User: The target is a class I small heat shock protein from Deferribacter, possibly just one domain of it.

Target sequence: MSDLPGIKIIHGIINNELGDILKILENILNNRTVFESNYPLMDIAISKDKIKIYVDLPGVKLEDFKVYLYNNNLIIEGFKSENKIGQKVNFLRMERDFFPFRRVVQLPESIYDENITAILKNGVLEIIIDKK

Starting minibinder: SEIEIKRQIYELIFEQDRVLIFGEEEAKKKGISLEDFEKMKQAFLQERVSKILKLVEELEKLRQ

Predicted starting complex, target first:
Amino acid sequence: MSDLPGIKIIHGIINNELGDILKILENILNNRTVFESNYPLMDIAISKDKIKIYVDLPGVKLEDFKVYLYNNNLIIEGFKSENKIGQKVNFLRMERDFFPFRRVVQLPESIYDENITAILKNGVLEIIIDKK
Amino acid sequence: SEIEIKRQIYELIFEQDRVLIFGEEEAKKKGISLEDFEKMKQAFLQERVSKILKLVEELEKLRQ
């Protein structure tokens, strides 16, 4: 799928970031969502008065993501800033994900922005939703 | 700056992906036929792809 119309595929040019962007565009033009449903990892807990959502966002800064409502869906989206590891290294293994992310949580009832608070602490995003 | 160009690229990607996930539901609420929505979606996606490719070119120029 490297020959999509309207997209210039640069063969043999290796910039991991640019190659990832071109792959994303290829998926979009094939009507495929570009974000895995299992990343970032998330727990959702419901009690009588509250919904609590915990999202693992290690290495993500507050300015790099958004939490908002859309049609009764809570959307968490953003990107991970580039990691500064020693300047002149050769990676033997590189598995850490530095790509954009998005998770969607369909809420069980009508929730408004004033009911939602979000705190990022120790690489975990805690979203508290007051059902009142 | 490179960071700001990258933010613009990802914002456009998020817009496209939102349409892929929620666009049909939104179109139903507005009374838009599935056929019309598909045409609108493809035009929307293609337009954003074009913008992203221009931003990628800008990013490459800054890195030279």

How does this binder sit?

Advisor: All structures and binding outcomes here are computed predictions, not measurements. The binder uses two helices. Its I9, I13, L45, V49 and I52 lie against a hydrophobic target helix bearing I21, I24, L25 and I28. Binder F14 and F22 reach the target's strands, while binder R7 and D17 form salt bridges with target D64 and R102.

User: What happens with the binder mutations R7A, Q16E, F22W and Q46S?

Advisor: R7 pairs with target D64, Q16 rests on target I28, F22 nestles among target Y70, N73, I75 and V104, and Q46 grazes target L29. The candidate ranks far worse than the start and has no reliable pose. A lost salt bridge or an oversized ring could be responsible.

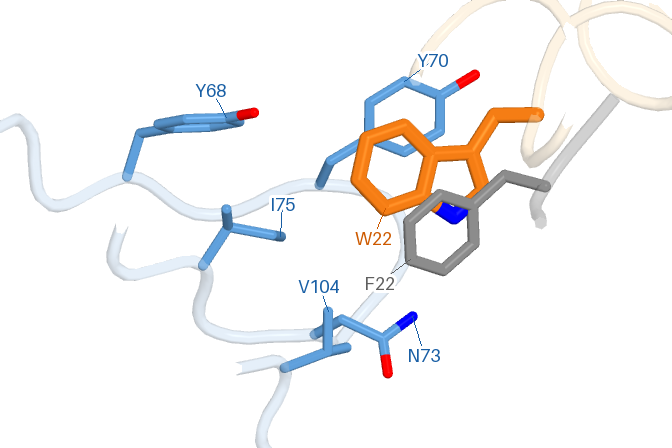
F22W beside target Y70, N73, I75 and V104, with the old side chain gray, the new one orange and target residues blue. In every panel, a dashed line is a polar contact in that particular model; the text counts only contacts that most of the models share.

User: And I9Q alone?

Advisor: I9 lies against target I21. Glutamine ranks far lower than the start, leaving the binder's placement uncertain. A polar amide probably suits this hydrophobic contact poorly.

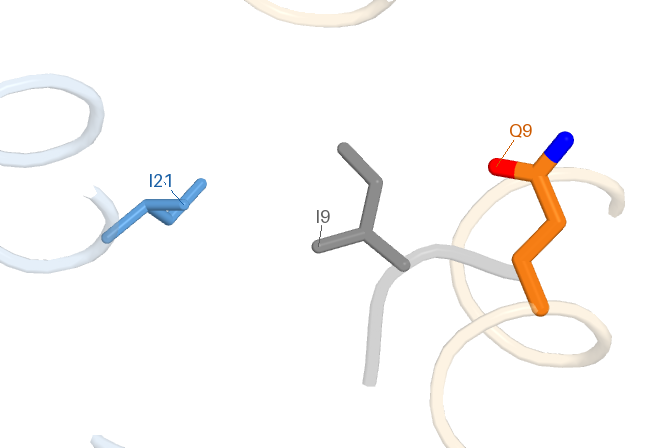
I9Q overlaid on the earlier pose, near target I21.

User: What about R18E, L20A and F22K?

Advisor: R18 brushes target Y68, Y70 and R102, L20 meets target I28 and N31, and F22 covers the patch around target I75. This candidate ranks far worse, with no dependable pose. Removing two large hydrophobic side chains is a plausible cause, though their effects cannot be separated.

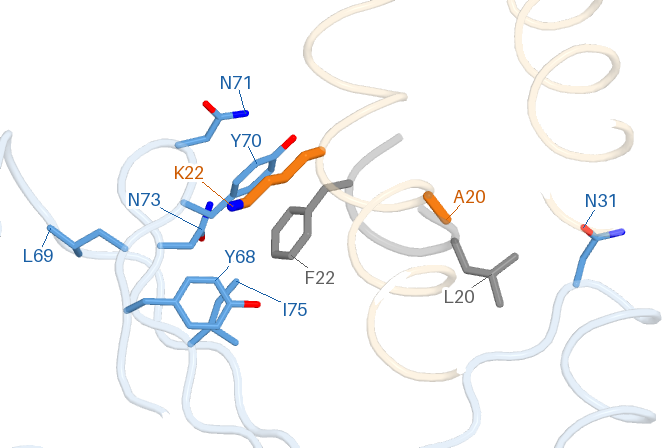
F22K and L20A on the earlier pose, near target N31, Y70 and I75.

User: How do F14D, D17Q, F22T and E60V fare?

Advisor: F14 sits against target F35, E77, G78 and P100, D17 pairs with target R102, F22 contacts target Y70, and E60 touches target L18. Together they rank far lower, and the new contacts are uncertain. Giving up two aromatic rings and a salt bridge likely strips away too much interface.

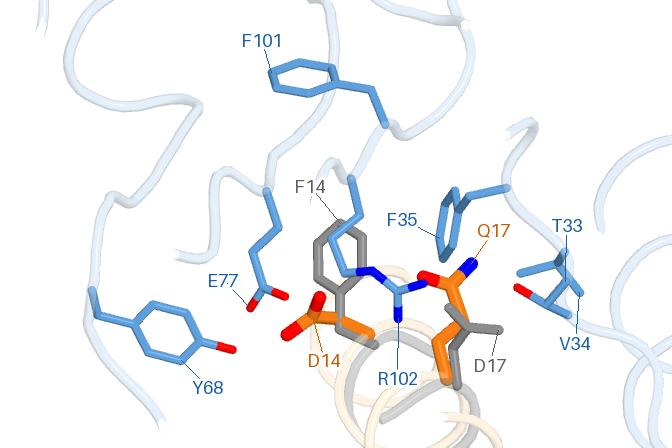
F14D and D17Q on the earlier pose, near target F35, E77 and R102.

User: And E11K, K41T, L45I and I52T?

Advisor: E11 pairs with target K66 while lying near target E77, K41 hydrogen-bonds to target N31, and L45 and I52 rest on target I28 and L25. The set ranks far worse, without a trustworthy pose. Lysine may repel target K66, and threonine may fall short of target N31.

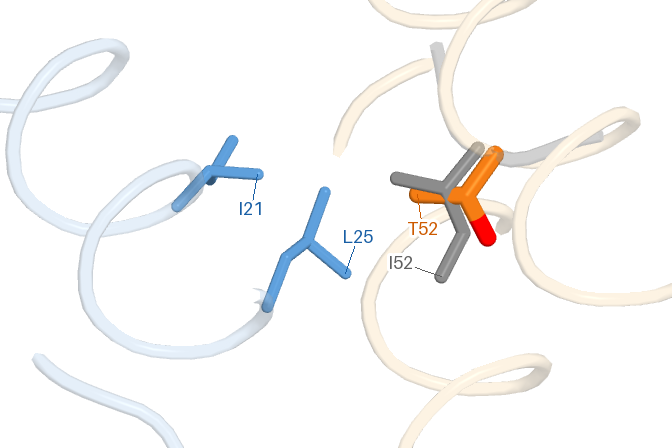
I52T on the earlier pose, near target I21 and L25.

User: What does R63Q do?

Advisor: R63 forms a salt bridge with target E17. Glutamine ranks better than the start, making this the running best. It hydrogen-bonds to target N15 and E17, so a neutral amide may fit this polar edge more comfortably. Elsewhere, binder Y10 and L59 gain contact with target I21 and L18, while binder D17 loses its hydrogen bond to target T33.

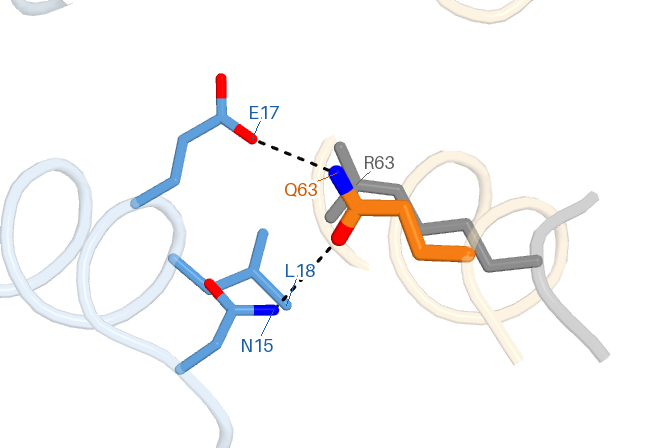
R63Q near target N15, E17 and L18, with the old binder overlaid on the new pose.

User: Building on that, what about D17E?

Advisor: D17 hydrogen-bonds to the backbone of target V34, touches target F35 and pairs with target R102. The mutation ranks lower. Glutamate keeps those interactions, so the local contacts offer little explanation. Binder Y10 loses target F79, suggesting that the longer side chain shifts the helix.

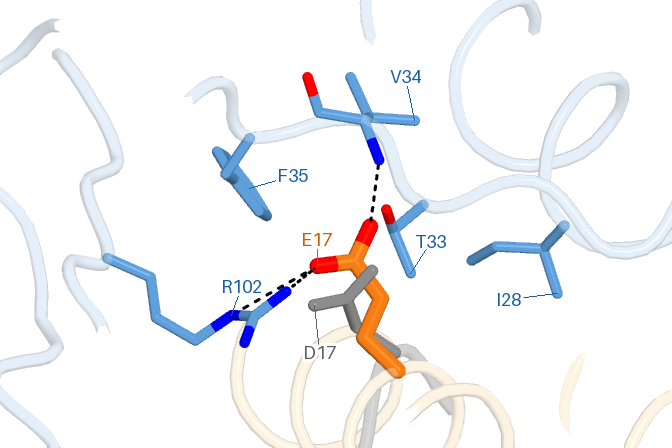
D17E with target T33, V34, F35 and R102.

User: And F14D by itself?

Advisor: F14 fills the space between target F35, E77, G78 and P100. Aspartate ranks far worse, and no convincing pose emerges. This isolates the position's importance: the mutation probably leaves a cavity while setting a negative charge beside target E77.

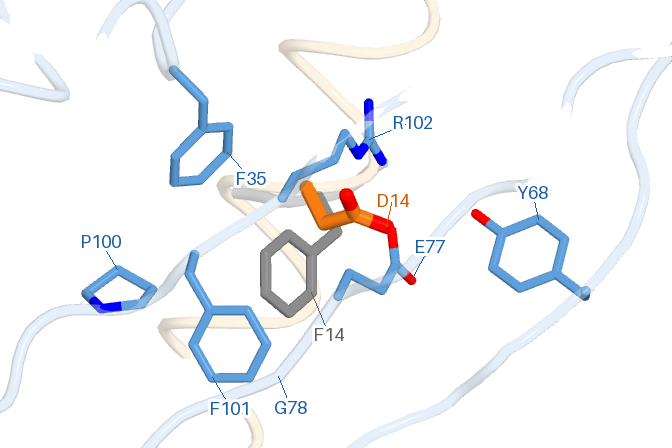
F14D on the earlier pose, near target F35, E77, G78 and P100.

User: How about I3V, I13V, D17V and L59Y?

Advisor: I3 touches target S81, I13 meets target I24 and F35, D17 engages target V34 and R102, and L59 rests on target L18. The candidate ranks far lower and cannot be placed reliably. Valine cannot reproduce aspartate's polar bonds, and shortening binder I13 may loosen the packing.

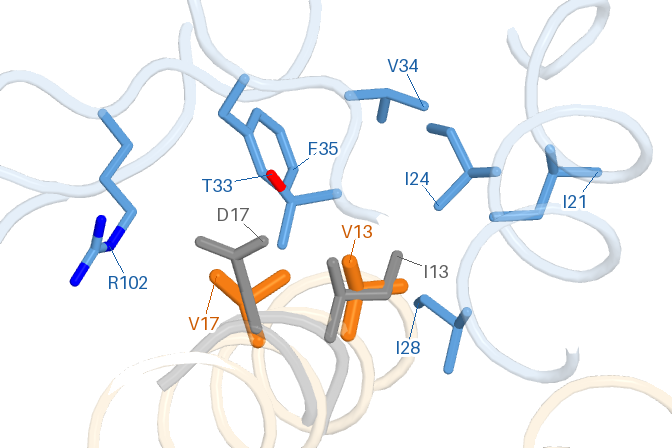
D17V and I13V with target I24, V34, F35 and R102.

User: What happens with L20I?

Advisor: L20 lies against target I28, N31 and T33. Its isomer ranks worse. Isoleucine trades target T33 for R32, and binder D17 regains its hydrogen bond to target T33. These contacts give no clear cause, though branching next to the backbone may suit the helix less well.

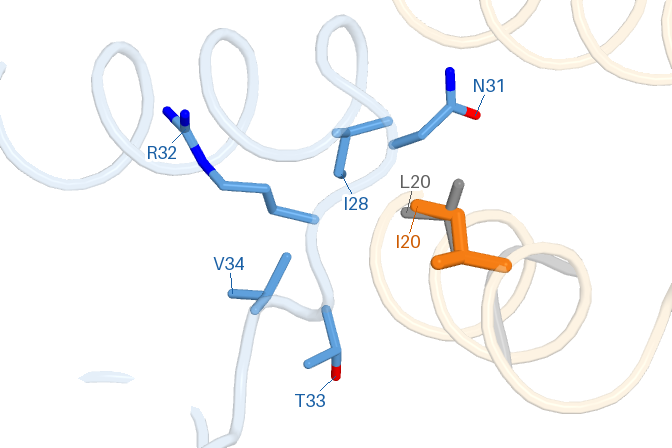
L20I with target I28, N31, R32 and T33.

User: And D17E with R18F and I21D?

Advisor: D17 pairs with target R102, R18 hydrogen-bonds to target Y68 but sits near that same positive R102, and binder I21 touches target T33. The combination ranks higher and joins R63Q in the running best. Binder E17 now hydrogen-bonds to target T33, F18 lies on target Y70, and D21 takes over the salt bridge to target R102. Since D17E alone ranks lower, the gain likely depends on its companions, which remove a repulsion and relocate the charge pair.

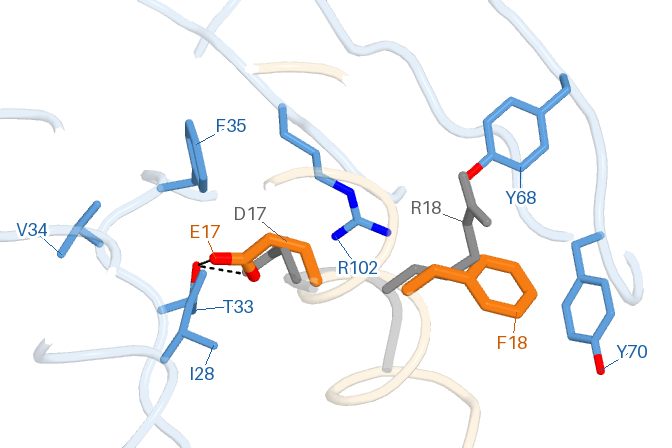
D17E and R18F with target T33, F35, Y70 and R102.

User: From there, what about R7Y, F18P and L20W?

Advisor: R7 forms salt bridges with target E63 and D64, F18 contacts target Y70, and L20 meets target I28 and N31. This ranks far worse, with the pose unresolved. Proline probably disrupts the helix, although lost charge pairing and tryptophan's bulk could contribute.

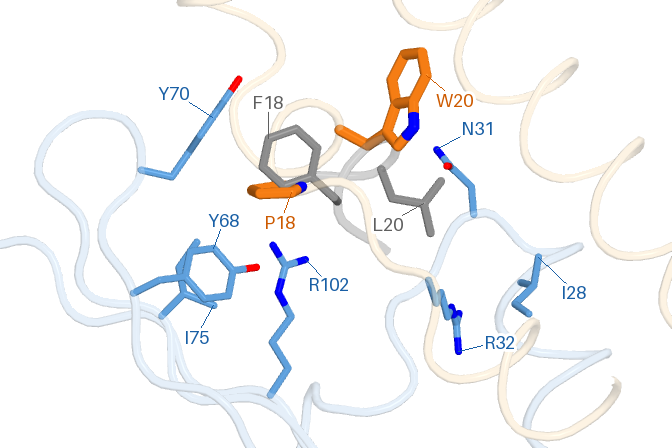
F18P and L20W with target I28, N31 and Y70.

User: And R7Y with F18Y, D21L and L53R?

Advisor: R7 pairs with target E63 and D64, F18 touches target Y70, D21 pairs with target R102, and L53 contacts target I7 and L25. The candidate ranks far lower and lacks a credible pose. It removes salt bridges at two sites and puts charge on a hydrophobic surface, either of which might explain that.

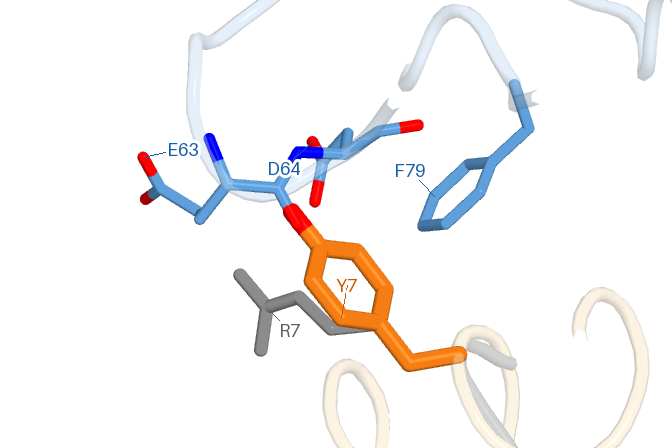
R7Y on the earlier pose, near target E63, D64 and F79.

User: How do E2M, I3F, L59F and E60H compare?

Advisor: E2 pairs with target K84, I3 touches target F79, and L59 and E60 flank target L18. They rank worse than the running best. M2 makes no lasting contact, F3 adds target S81, F59 adds target E17, and H60 moves to target I13. The extra packing may not repay the lost salt bridge, or binder Y10's departure from target F79.

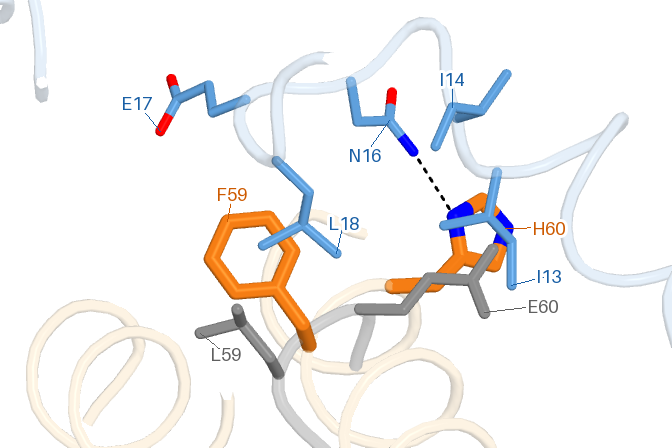
E60H and L59F with target I13, E17 and L18.

User: What about E26D, L34K, S50A and I52A?

Advisor: E26 hydrogen-bonds to target Y70, I52 rests on target L25, and neither L34 nor S50 consistently touches the target. This candidate ranks better, so all four mutations carry forward. D26 and A52 keep their predecessors' partners, while binder I13 gains target L25 and Q63 loses its bond to target E17. So little changes that the cause is unclear. Helix-favoring alanines and a water-friendly lysine may help the binder's own fold.

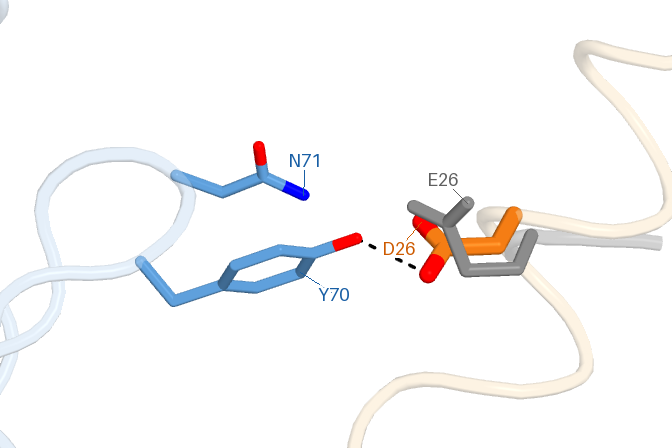
E26D with target Y70 and N71.

User: And Y10F, V49R and V56K?

Advisor: Y10 spans target I21, F79 and P100, V49 contacts target L25 and L29, and V56 skims target L18, I21 and L22. The trio ranks far lower, with no settled pose. Long, charged side chains facing the hydrophobic helix seem a likelier cause than the missing hydroxyl.

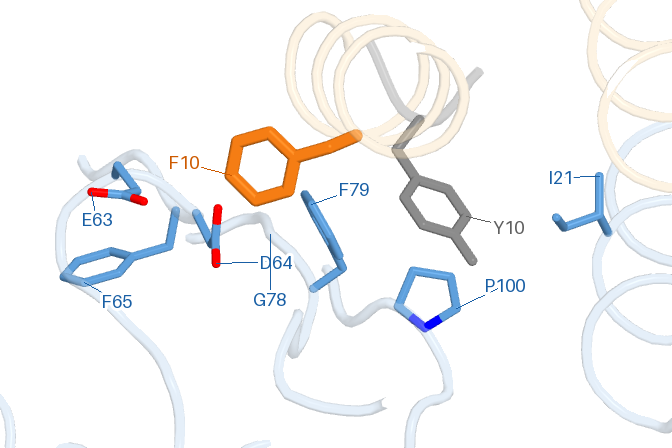
Y10F on the earlier pose, near target I21, F79 and P100.

User: What do D26E, K29Y and L53F do?

Advisor: D26 hydrogen-bonds to target Y70, K29 only grazes target N71, and L53 touches target L25. The result ranks far worse. E26 keeps the hydrogen bond but loses the packing, Y29 finds no stable partner, and F53 reaches target I7, L22 and L25. The contacts do not explain so large a drop, though the added ring might crowd the helices.

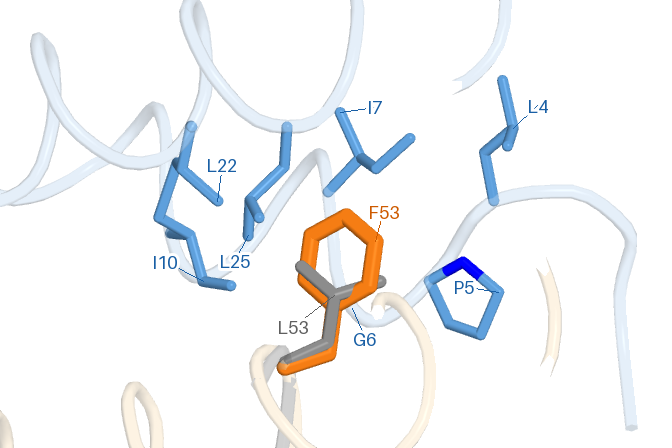
L53F with target I7, L22 and L25.

User: And I13R?

Advisor: Binder I13 is surrounded by target I24, L25, I28 and F35. With arginine there, the design ranks far lower and its placement becomes unreliable. Burying a long, charged side chain among hydrophobic ones is the probable cost.

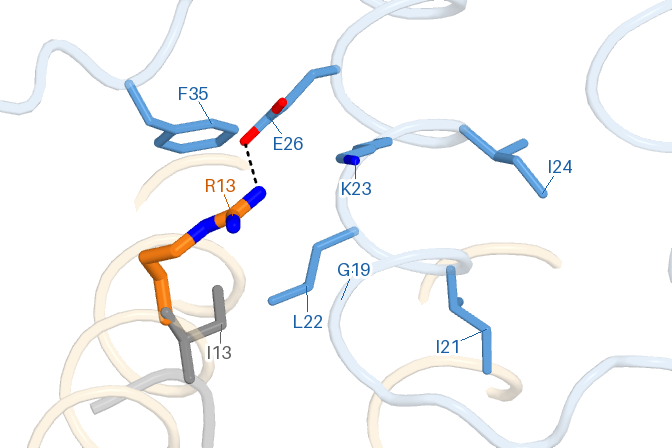
I13R with target I21, I24 and F35.

User: Which design is best overall?

Advisor: The one carrying D17E, R18F, I21D, E26D, L34K, S50A, I52A and R63Q. It ranks far better than the start, and its interface is predicted with confidence.

Its sequence: SEIEIKRQIYELIFEQEFVLDFGEEDAKKKGISKEDFEKMKQAFLQERVAKALKLVEELEKLQQ

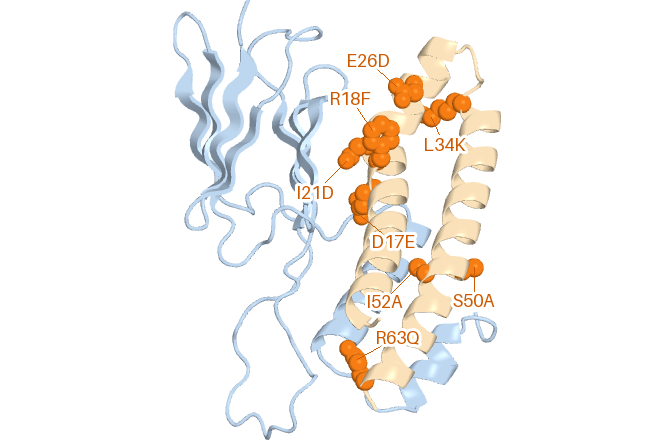
The whole final complex, with the target pale blue, the binder pale orange and side chains that differ from the start as orange spheres.

User: What does this target want from a binder?

Advisor: The predictions favor a hydrophobic center with matched polar edges. Single mutations give the clearest evidence: binder I9 and I13 suit the target's nonpolar helix, F14 suits the site beside target F35, leucine outranks isoleucine at 20, and glutamine outranks arginine at 63.

Grouped mutations suggest, less firmly, aromatic rings at binder 18 and 22 near target Y70, a positive charge at 7 for target E63 and D64, an acid at 21 for target R102, and modest aliphatic side chains at 49 and 53. Glutamate at binder 17 is favored only alongside F18 and D21.

The predictions argue against polar or charged residues in the hydrophobic center and, more tentatively, against proline within the first helix or leaving target R102 without an acidic partner. Extra bulk is not favored merely because it touches more of the target.